A long helical surface poses an awkward chemical problem: a binder must cover scattered hydrophobic side chains while accommodating the polar groups between them, which pay a price for losing contact with water. The surface here belonged to a WXG100 family type VII secretion target from Bacillaceae, and its partner was a 64-residue minibinder. All structures and binding effects below came from computation, not experiment.

Target sequence: MEFNLSNALNQGRRVNDIAADIRSSKNSLNVVKGSLGSSWKATEMTYINHHFDQLTTEISRLATELESIGNDIQSTANEVHREIEEKKAAEAKAKAEAEAKAKADAEAKAEAAAKAKANP

Starting binder: MSEEAVREIAREISSSNFSPRTVRRLVEVLERYADSGGDSPADLAAELVSILREDVADKAARAS

Co-folded model of the target and the binder:
């Protein structure tokens, strides 16, 4: 299956979009925490604050890890694409040189044959 | 916690970026806690965080 740069870059962007969505989950969590604070006793908020703060830290760490993965996917995709293009260029150059040499050899052979025919 | 408070919190949760499954689970837990008369706030906090952690983990799994 051929490497598809556009698909690979799209996959990397999708991961980055998910990371951003996870960071937005932190904002949503803070909204929920605030709503609970409006309704609850200070004792209940102590339990909520502790656990929500732990989760907030976990969310930030996970979002950062996913951003790194998404960036690495895109960087790798561009690197693979460049390597394929370099290989194609090298192959095209080698083919063109081989064809030029074959043409030159054929012309030299034809010239030599014509010369031999004219001077028996 | 009153039924009115539960409804207000449910409205805030529903406008969030949590999945529909997560929203339903959070509301169910809050309603159960309200029905119990607020019996165990520590258990409630642990349940809420567990559900939210699963929502985030599910989002992350879709990135893999």
């Amino acid at each position: 299956m051929e490497f598809n740069l556009s698909n690979a870059l799209n996959q990397g962007r999708r991961v980055n979009d998910i990371a951003a969505d996870i960071r937005s989950s932190k904002n949503s969590l803070n909204v929920v925490k605030g709503s609970l604070g409006s309704s609850w006793k200070a004792t209940e908020m102590t339990y909520i604050n502790h656990h929500f703060d732990q989760l907030t830290t976990e969310i930030s760490r996970l979002a950062t890890e996913l951003e790194s993965i998404g960036n690495d996917i895109q960087s790798t995709a561009n690197e693979v694409h460049r390597e394929i293009e370099e290989k194609k260029a090298a192959e095209a150059k080698a083919k063109a040189e081989a064809e030029a040499k074959a043409k030159a050899d054929a012309e030299a052979k034809a010239e030599a044959a014509a010369k031999a025919k004219a001077n028996p | 916690m009153s039924e009115e408070a539960v409804r207000e919190i449910a409205r805030e949760i529903s406008s969030s970026n949590f999945s529909p499954r997560t929203v339903r689970r959070l509301v169910e837990v809050l309603e159960r806690y309200a029905d119990s008369g607020g019996d165990s706030p520590a258990d409630l906090a642990a349940e809420l965080v567990s559900i939210l952690r699963e929502d985030v983990a599910d989002k992350a799994a879709r990135a893999s």

Each variant was made from, and compared with, the best binder so far, called the incumbent.

The first variant combined P to V at position 41, A to I at position 42 and K to N at position 59, all in the binder's third helix. P41 had touched target E44 and Y47, A42 target Y47, and K59 target D21 and I22. It was a far poorer predicted binder and could not be placed reliably on the target. Two branched side chains may have crowded target Y47, but no mutation could be blamed individually.

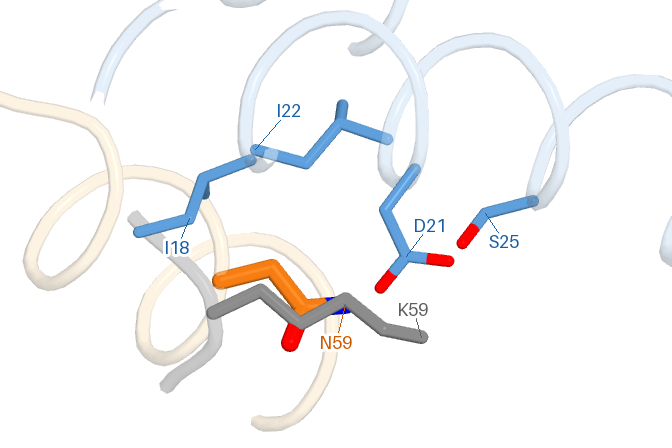
K to N at position 59, overlaid on the incumbent's pose, with the old side chain gray, the new orange, and target I18, D21, I22 and S25 blue. Only one of the repeated predictions is pictured each time, with dashes for its possible hydrogen bonds; a bond that most other predictions lack is treated as absent in the text.

Next came P to G at position 41 alone, removing the ring that lay against target E44 and Y47. Predicted binding was about the same, and the incumbent stayed. Glycine only grazed those residues, suggesting that the proline's packing contributed little.

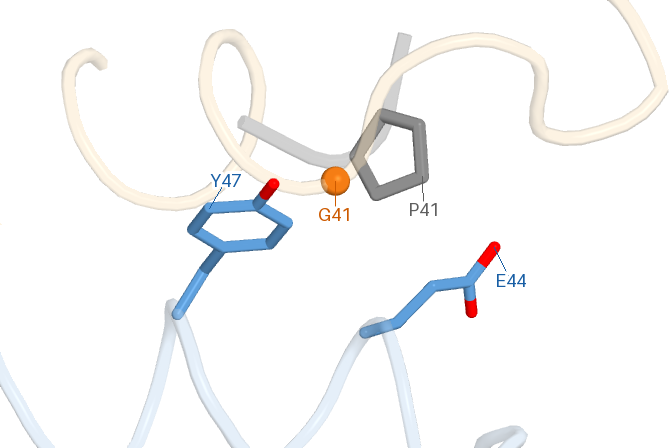
P to G at position 41, beside target E44 and Y47.

One turn along, A to L at position 45 enlarged a side chain resting on target Y47 and I48. This made a poorer predicted binder, with no dependable binding geometry. Leucine probably needed more room than the closely approaching helices allowed.

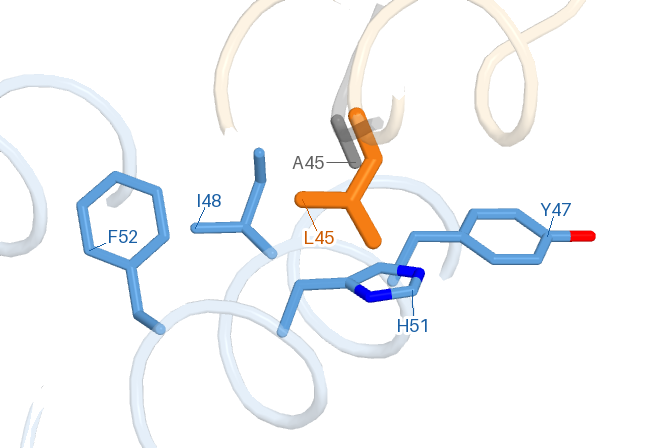
A to L at position 45, overlaid on the incumbent's pose near target Y47, I48, H51 and F52.

In the loop after the binder's first helix, N to S at position 17 shortened a residue that hydrogen-bonded to target D21, S25 and S28 and touched S24. The variant was a poorer predicted binder. Its placement was uncertain, perhaps because a short hydroxyl could not bridge the partners the amide had reached.

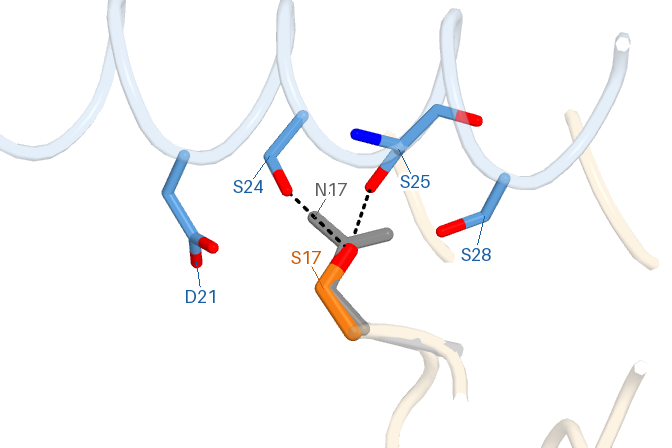
N to S at position 17, with target D21, S24, S25 and S28.

N to A at position 17 replaced the same hydrogen-bonding side chain with a methyl group. Again the result was a poorer predicted binder without a settled position. In the starting sequence, the amide appeared useful.

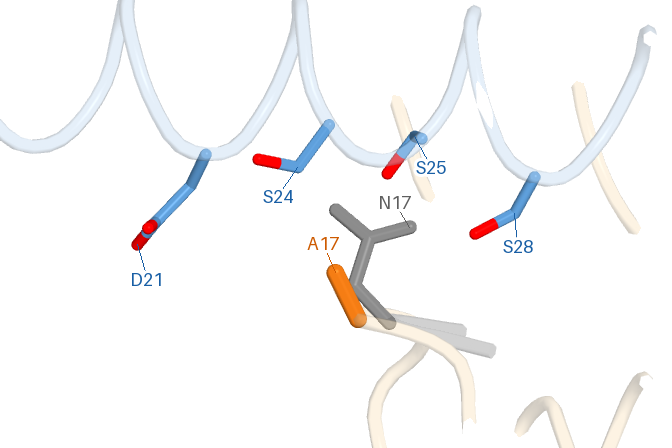
N to A at position 17, with target D21, S24, S25 and S28.

Another variant joined N to A at position 17 with A to S at position 5 and V to Q at position 23. A5, in the binder's first helix, had grazed target S39, while V23, in its second, had no consistent target contact. This was a better predicted binder and became the incumbent. A17 rested on target S24 and hydrogen-bonded through its backbone to target S28, and binder F18 gained contact with target L29. Binder S5 still only grazed the target and Q23 had no steady partner, so contacts did not explain how these two offset a mutation that was unfavorable alone.

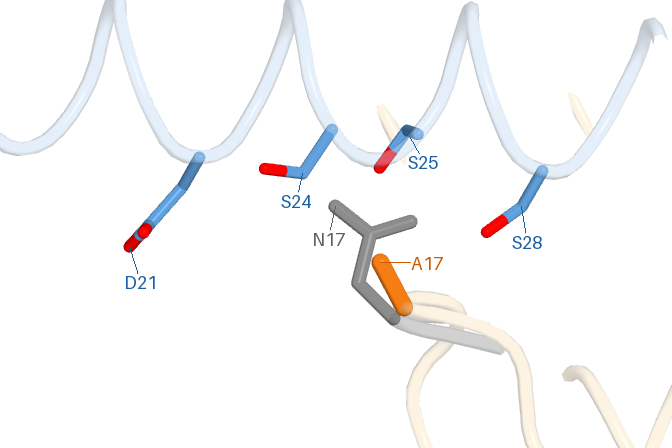
N to A at position 17 in the triple variant, with target D21, S24, S25 and S28.

On that background came A to L at position 42, V to Y at position 49 and K to L at position 59. A42 had touched target Y47, and V49 target H51 and F52; K59 had touched target I22 and hydrogen-bonded to S25. A much poorer predicted binder resulted, with no trustworthy model of the complex. Added bulk or the lost lysine hydrogen bond could have been responsible.

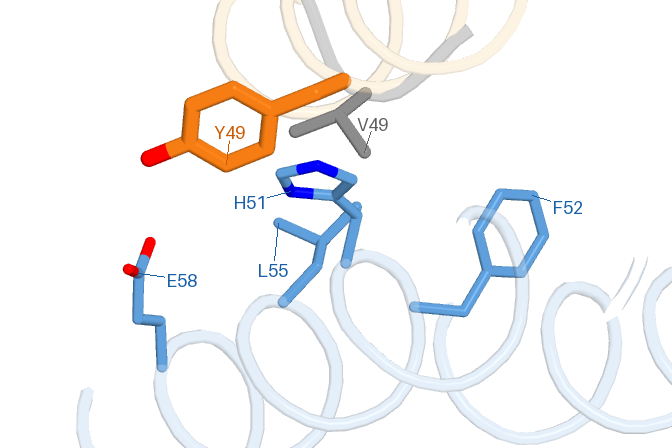
V to Y at position 49, overlaid on the incumbent's pose near target H51, F52, L55 and E58.

Near the binder's C terminus, A to S at position 63 altered a methyl group lying against target V15 and I18. It proved a poorer predicted binder. Serine kept only the I18 contact, and its hydroxyl was probably ill suited to this hydrophobic patch.

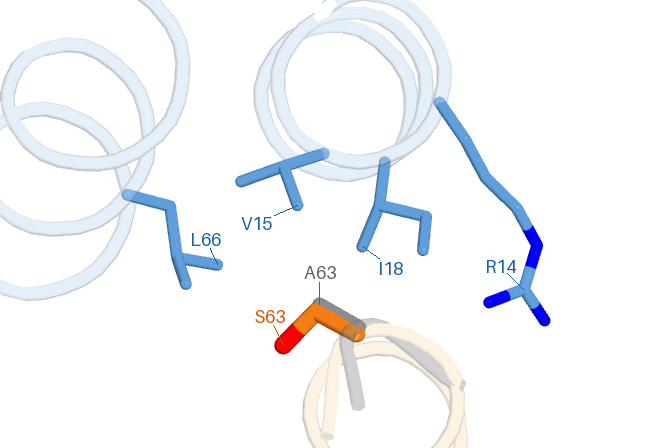
A to S at position 63, with target R14, V15, I18 and L66.

Back in the loop, S to T at position 16 added a methyl group to a residue that skimmed target S28. The predicted binder was poorer, although threonine now packed against S28. The contacts left this unexplained; branching near the backbone may have strained the loop.

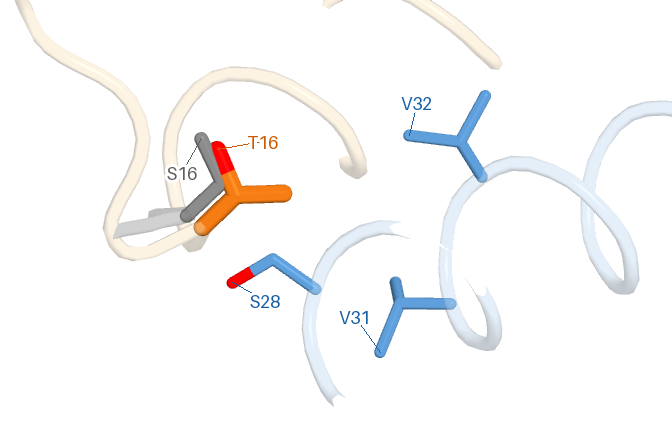
S to T at position 16, with target S28, V31 and V32.

The next variant carried M to Q at position 1, F to L at position 18 and L to M at position 48. The binder's N-terminal M1 had touched target W40, its loop residue F18 target S25, S28 and L29, and its third-helix L48 target F52. This was a far poorer predicted binder, lacking a clear docking arrangement. Three hydrophobic side chains had changed together, and any might have mattered.

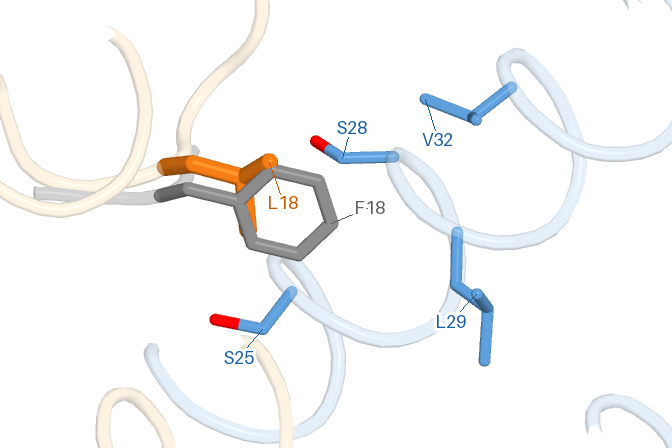
F to L at position 18, with target S25, S28, L29 and V32.

L to V at position 52 trimmed a third-helix residue that met target L29, F52 and L55. It gave a better predicted binder and was carried forward. Valine retained target L29 and L55 but lost F52, while binder D55 gained a hydrogen bond to target S25. The shorter side chain may have let the helix settle more comfortably.

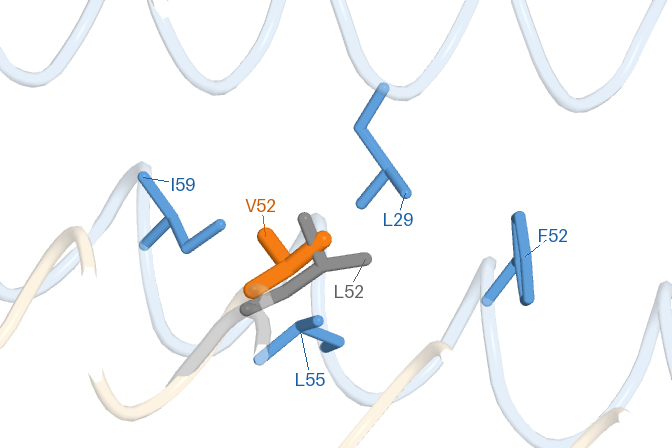
L to V at position 52, with target L29, F52, L55 and I59.

F to H at position 18 exchanged the ring covering target S25, S28 and L29 for a smaller, more polar one. The variant was a much poorer predicted binder and found no convincing position. This site seemed to need phenylalanine's hydrophobic bulk, beyond aromaticity alone.

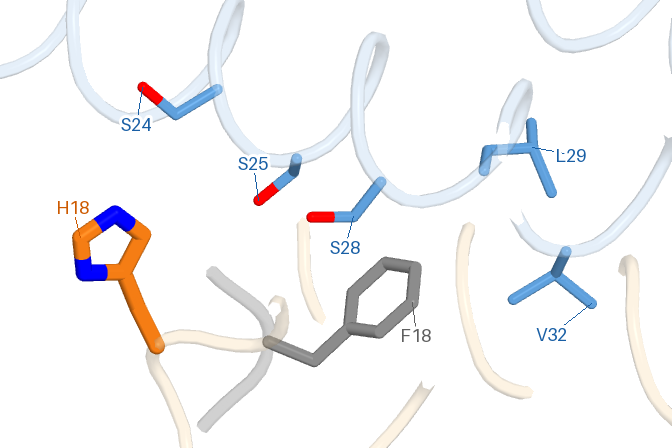
F to H at position 18, overlaid on the incumbent's pose near target S24, S25, S28, L29 and V32.

D to R at position 55 replaced the third-helix aspartate hydrogen-bonded to target S25. This too was a far poorer predicted binder, with its placement unresolved. A long, positive arginine probably could not substitute for a compact hydrogen-bond acceptor, though size and charge were not tested separately.

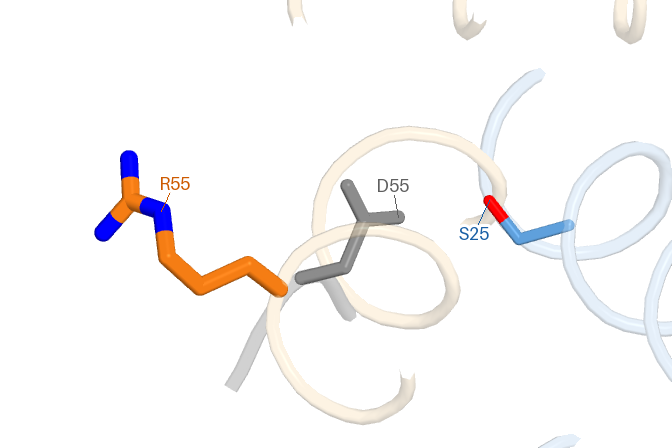
D to R at position 55, overlaid on the incumbent's pose near target S25.

V to S at position 49 put a small polar residue where valine had contacted target H51, F52 and L55. A better predicted binder emerged and became the incumbent. Serine touched only H51, and binder I9 lost its contact with target S35. Fewer contacts did not explain the gain, but relief of crowding was plausible, and consistent with the earlier tyrosine-containing variant.

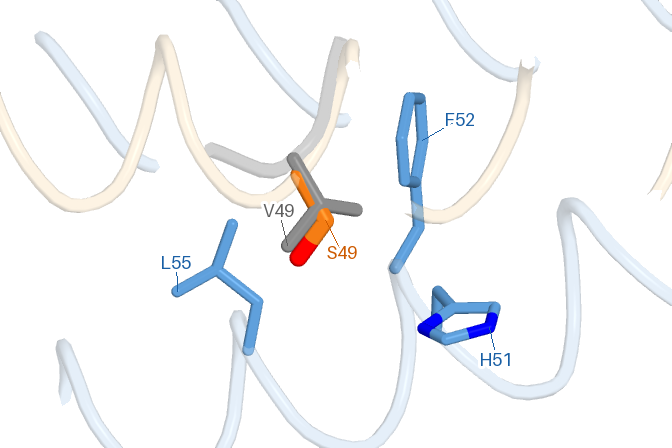
V to S at position 49, with target H51, F52 and L55.

Then came S to H at position 16, F to S at position 18 and V to I at position 52. S16 had brushed target S28, F18 had covered target S25, S28 and L29, and V52 had met target L29 and L55. The combination was a far poorer predicted binder with no well-defined complex. Losing phenylalanine was a likely contributor, given its sensitivity when mutated alone, but the other mutations could also have hurt.

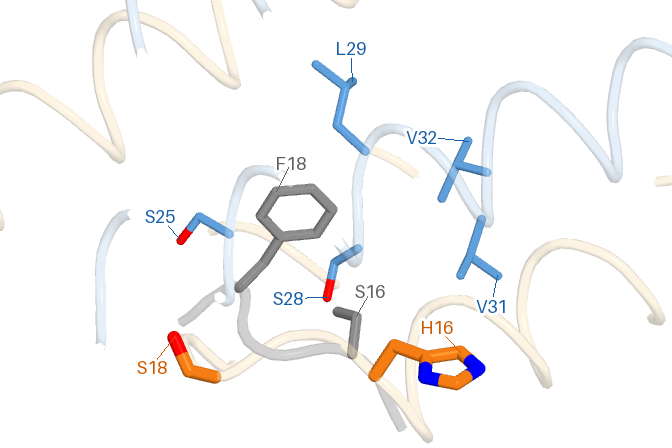
F to S at position 18 and S to H at position 16, overlaid on the incumbent's pose near target S25, S28, L29, V31 and V32.

Another variant combined S to D at position 40, A to G at position 45 and A to L at position 63. Binder S40, in a loop, had no regular target partner; A45 had touched target Y47, I48 and H51, and A63 target I18. It was about as good a predicted binder as the incumbent, which was retained. D40 still lacked a partner, G45 only skimmed target I48, H51 and F52, and L63 reached target V15, I18 and L66. Binder I9 regained target S35, and K59 hydrogen-bonded to the backbone of target D21. Gains and losses may have cancelled.

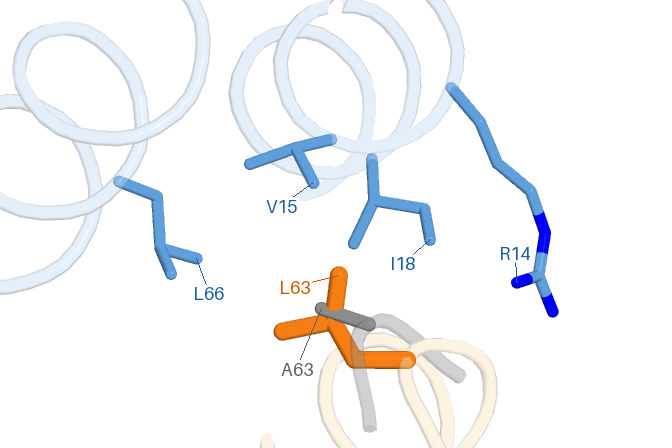
A to L at position 63, with target R14, V15, I18 and L66.

The best design overall therefore carried A to S at position 5, N to A at position 17, V to Q at position 23, V to S at position 49 and L to V at position 52. It was a far better predicted binder than the start, with a confidently modelled interface.

Final binder: MSEESVREIAREISSSAFSPRTQRRLVEVLERYADSGGDSPADLAAELSSIVREDVADKAARAS

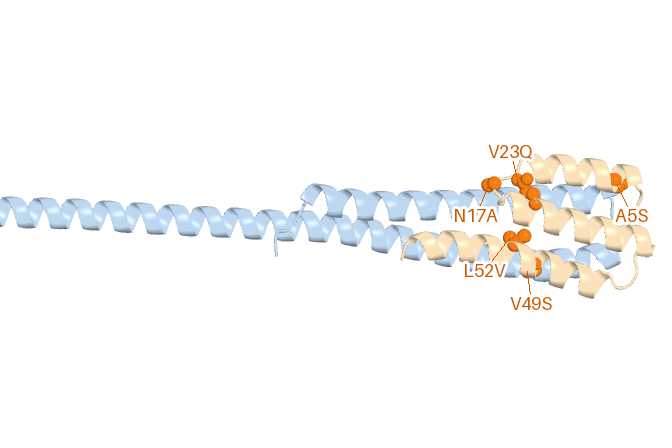
The final complex, with the target pale blue, the binder pale orange and side chains differing from the start as orange spheres.

The predictions favored a third helix presenting modest side chains: alanine at binder position 45, serine at 49 and valine at 52, with a nonpolar residue at 63 facing target I18. They favored binder F18 against target L29 and a short acceptor, binder D55, at target S25. Alanine at 17 was favored only alongside the mutations at 5 and 23. The modelled interface also rested on contacts never tested individually, including binder M1, Y33 and L44 around target W40, binder V56 against target I22 and I59, and a salt bridge from binder R53 to target E58. In the binder, the predictions argued against extra bulk at 45, polar replacements at 18 or 63, threonine at 16 and arginine at 55, and against assuming that more contact means a better fit.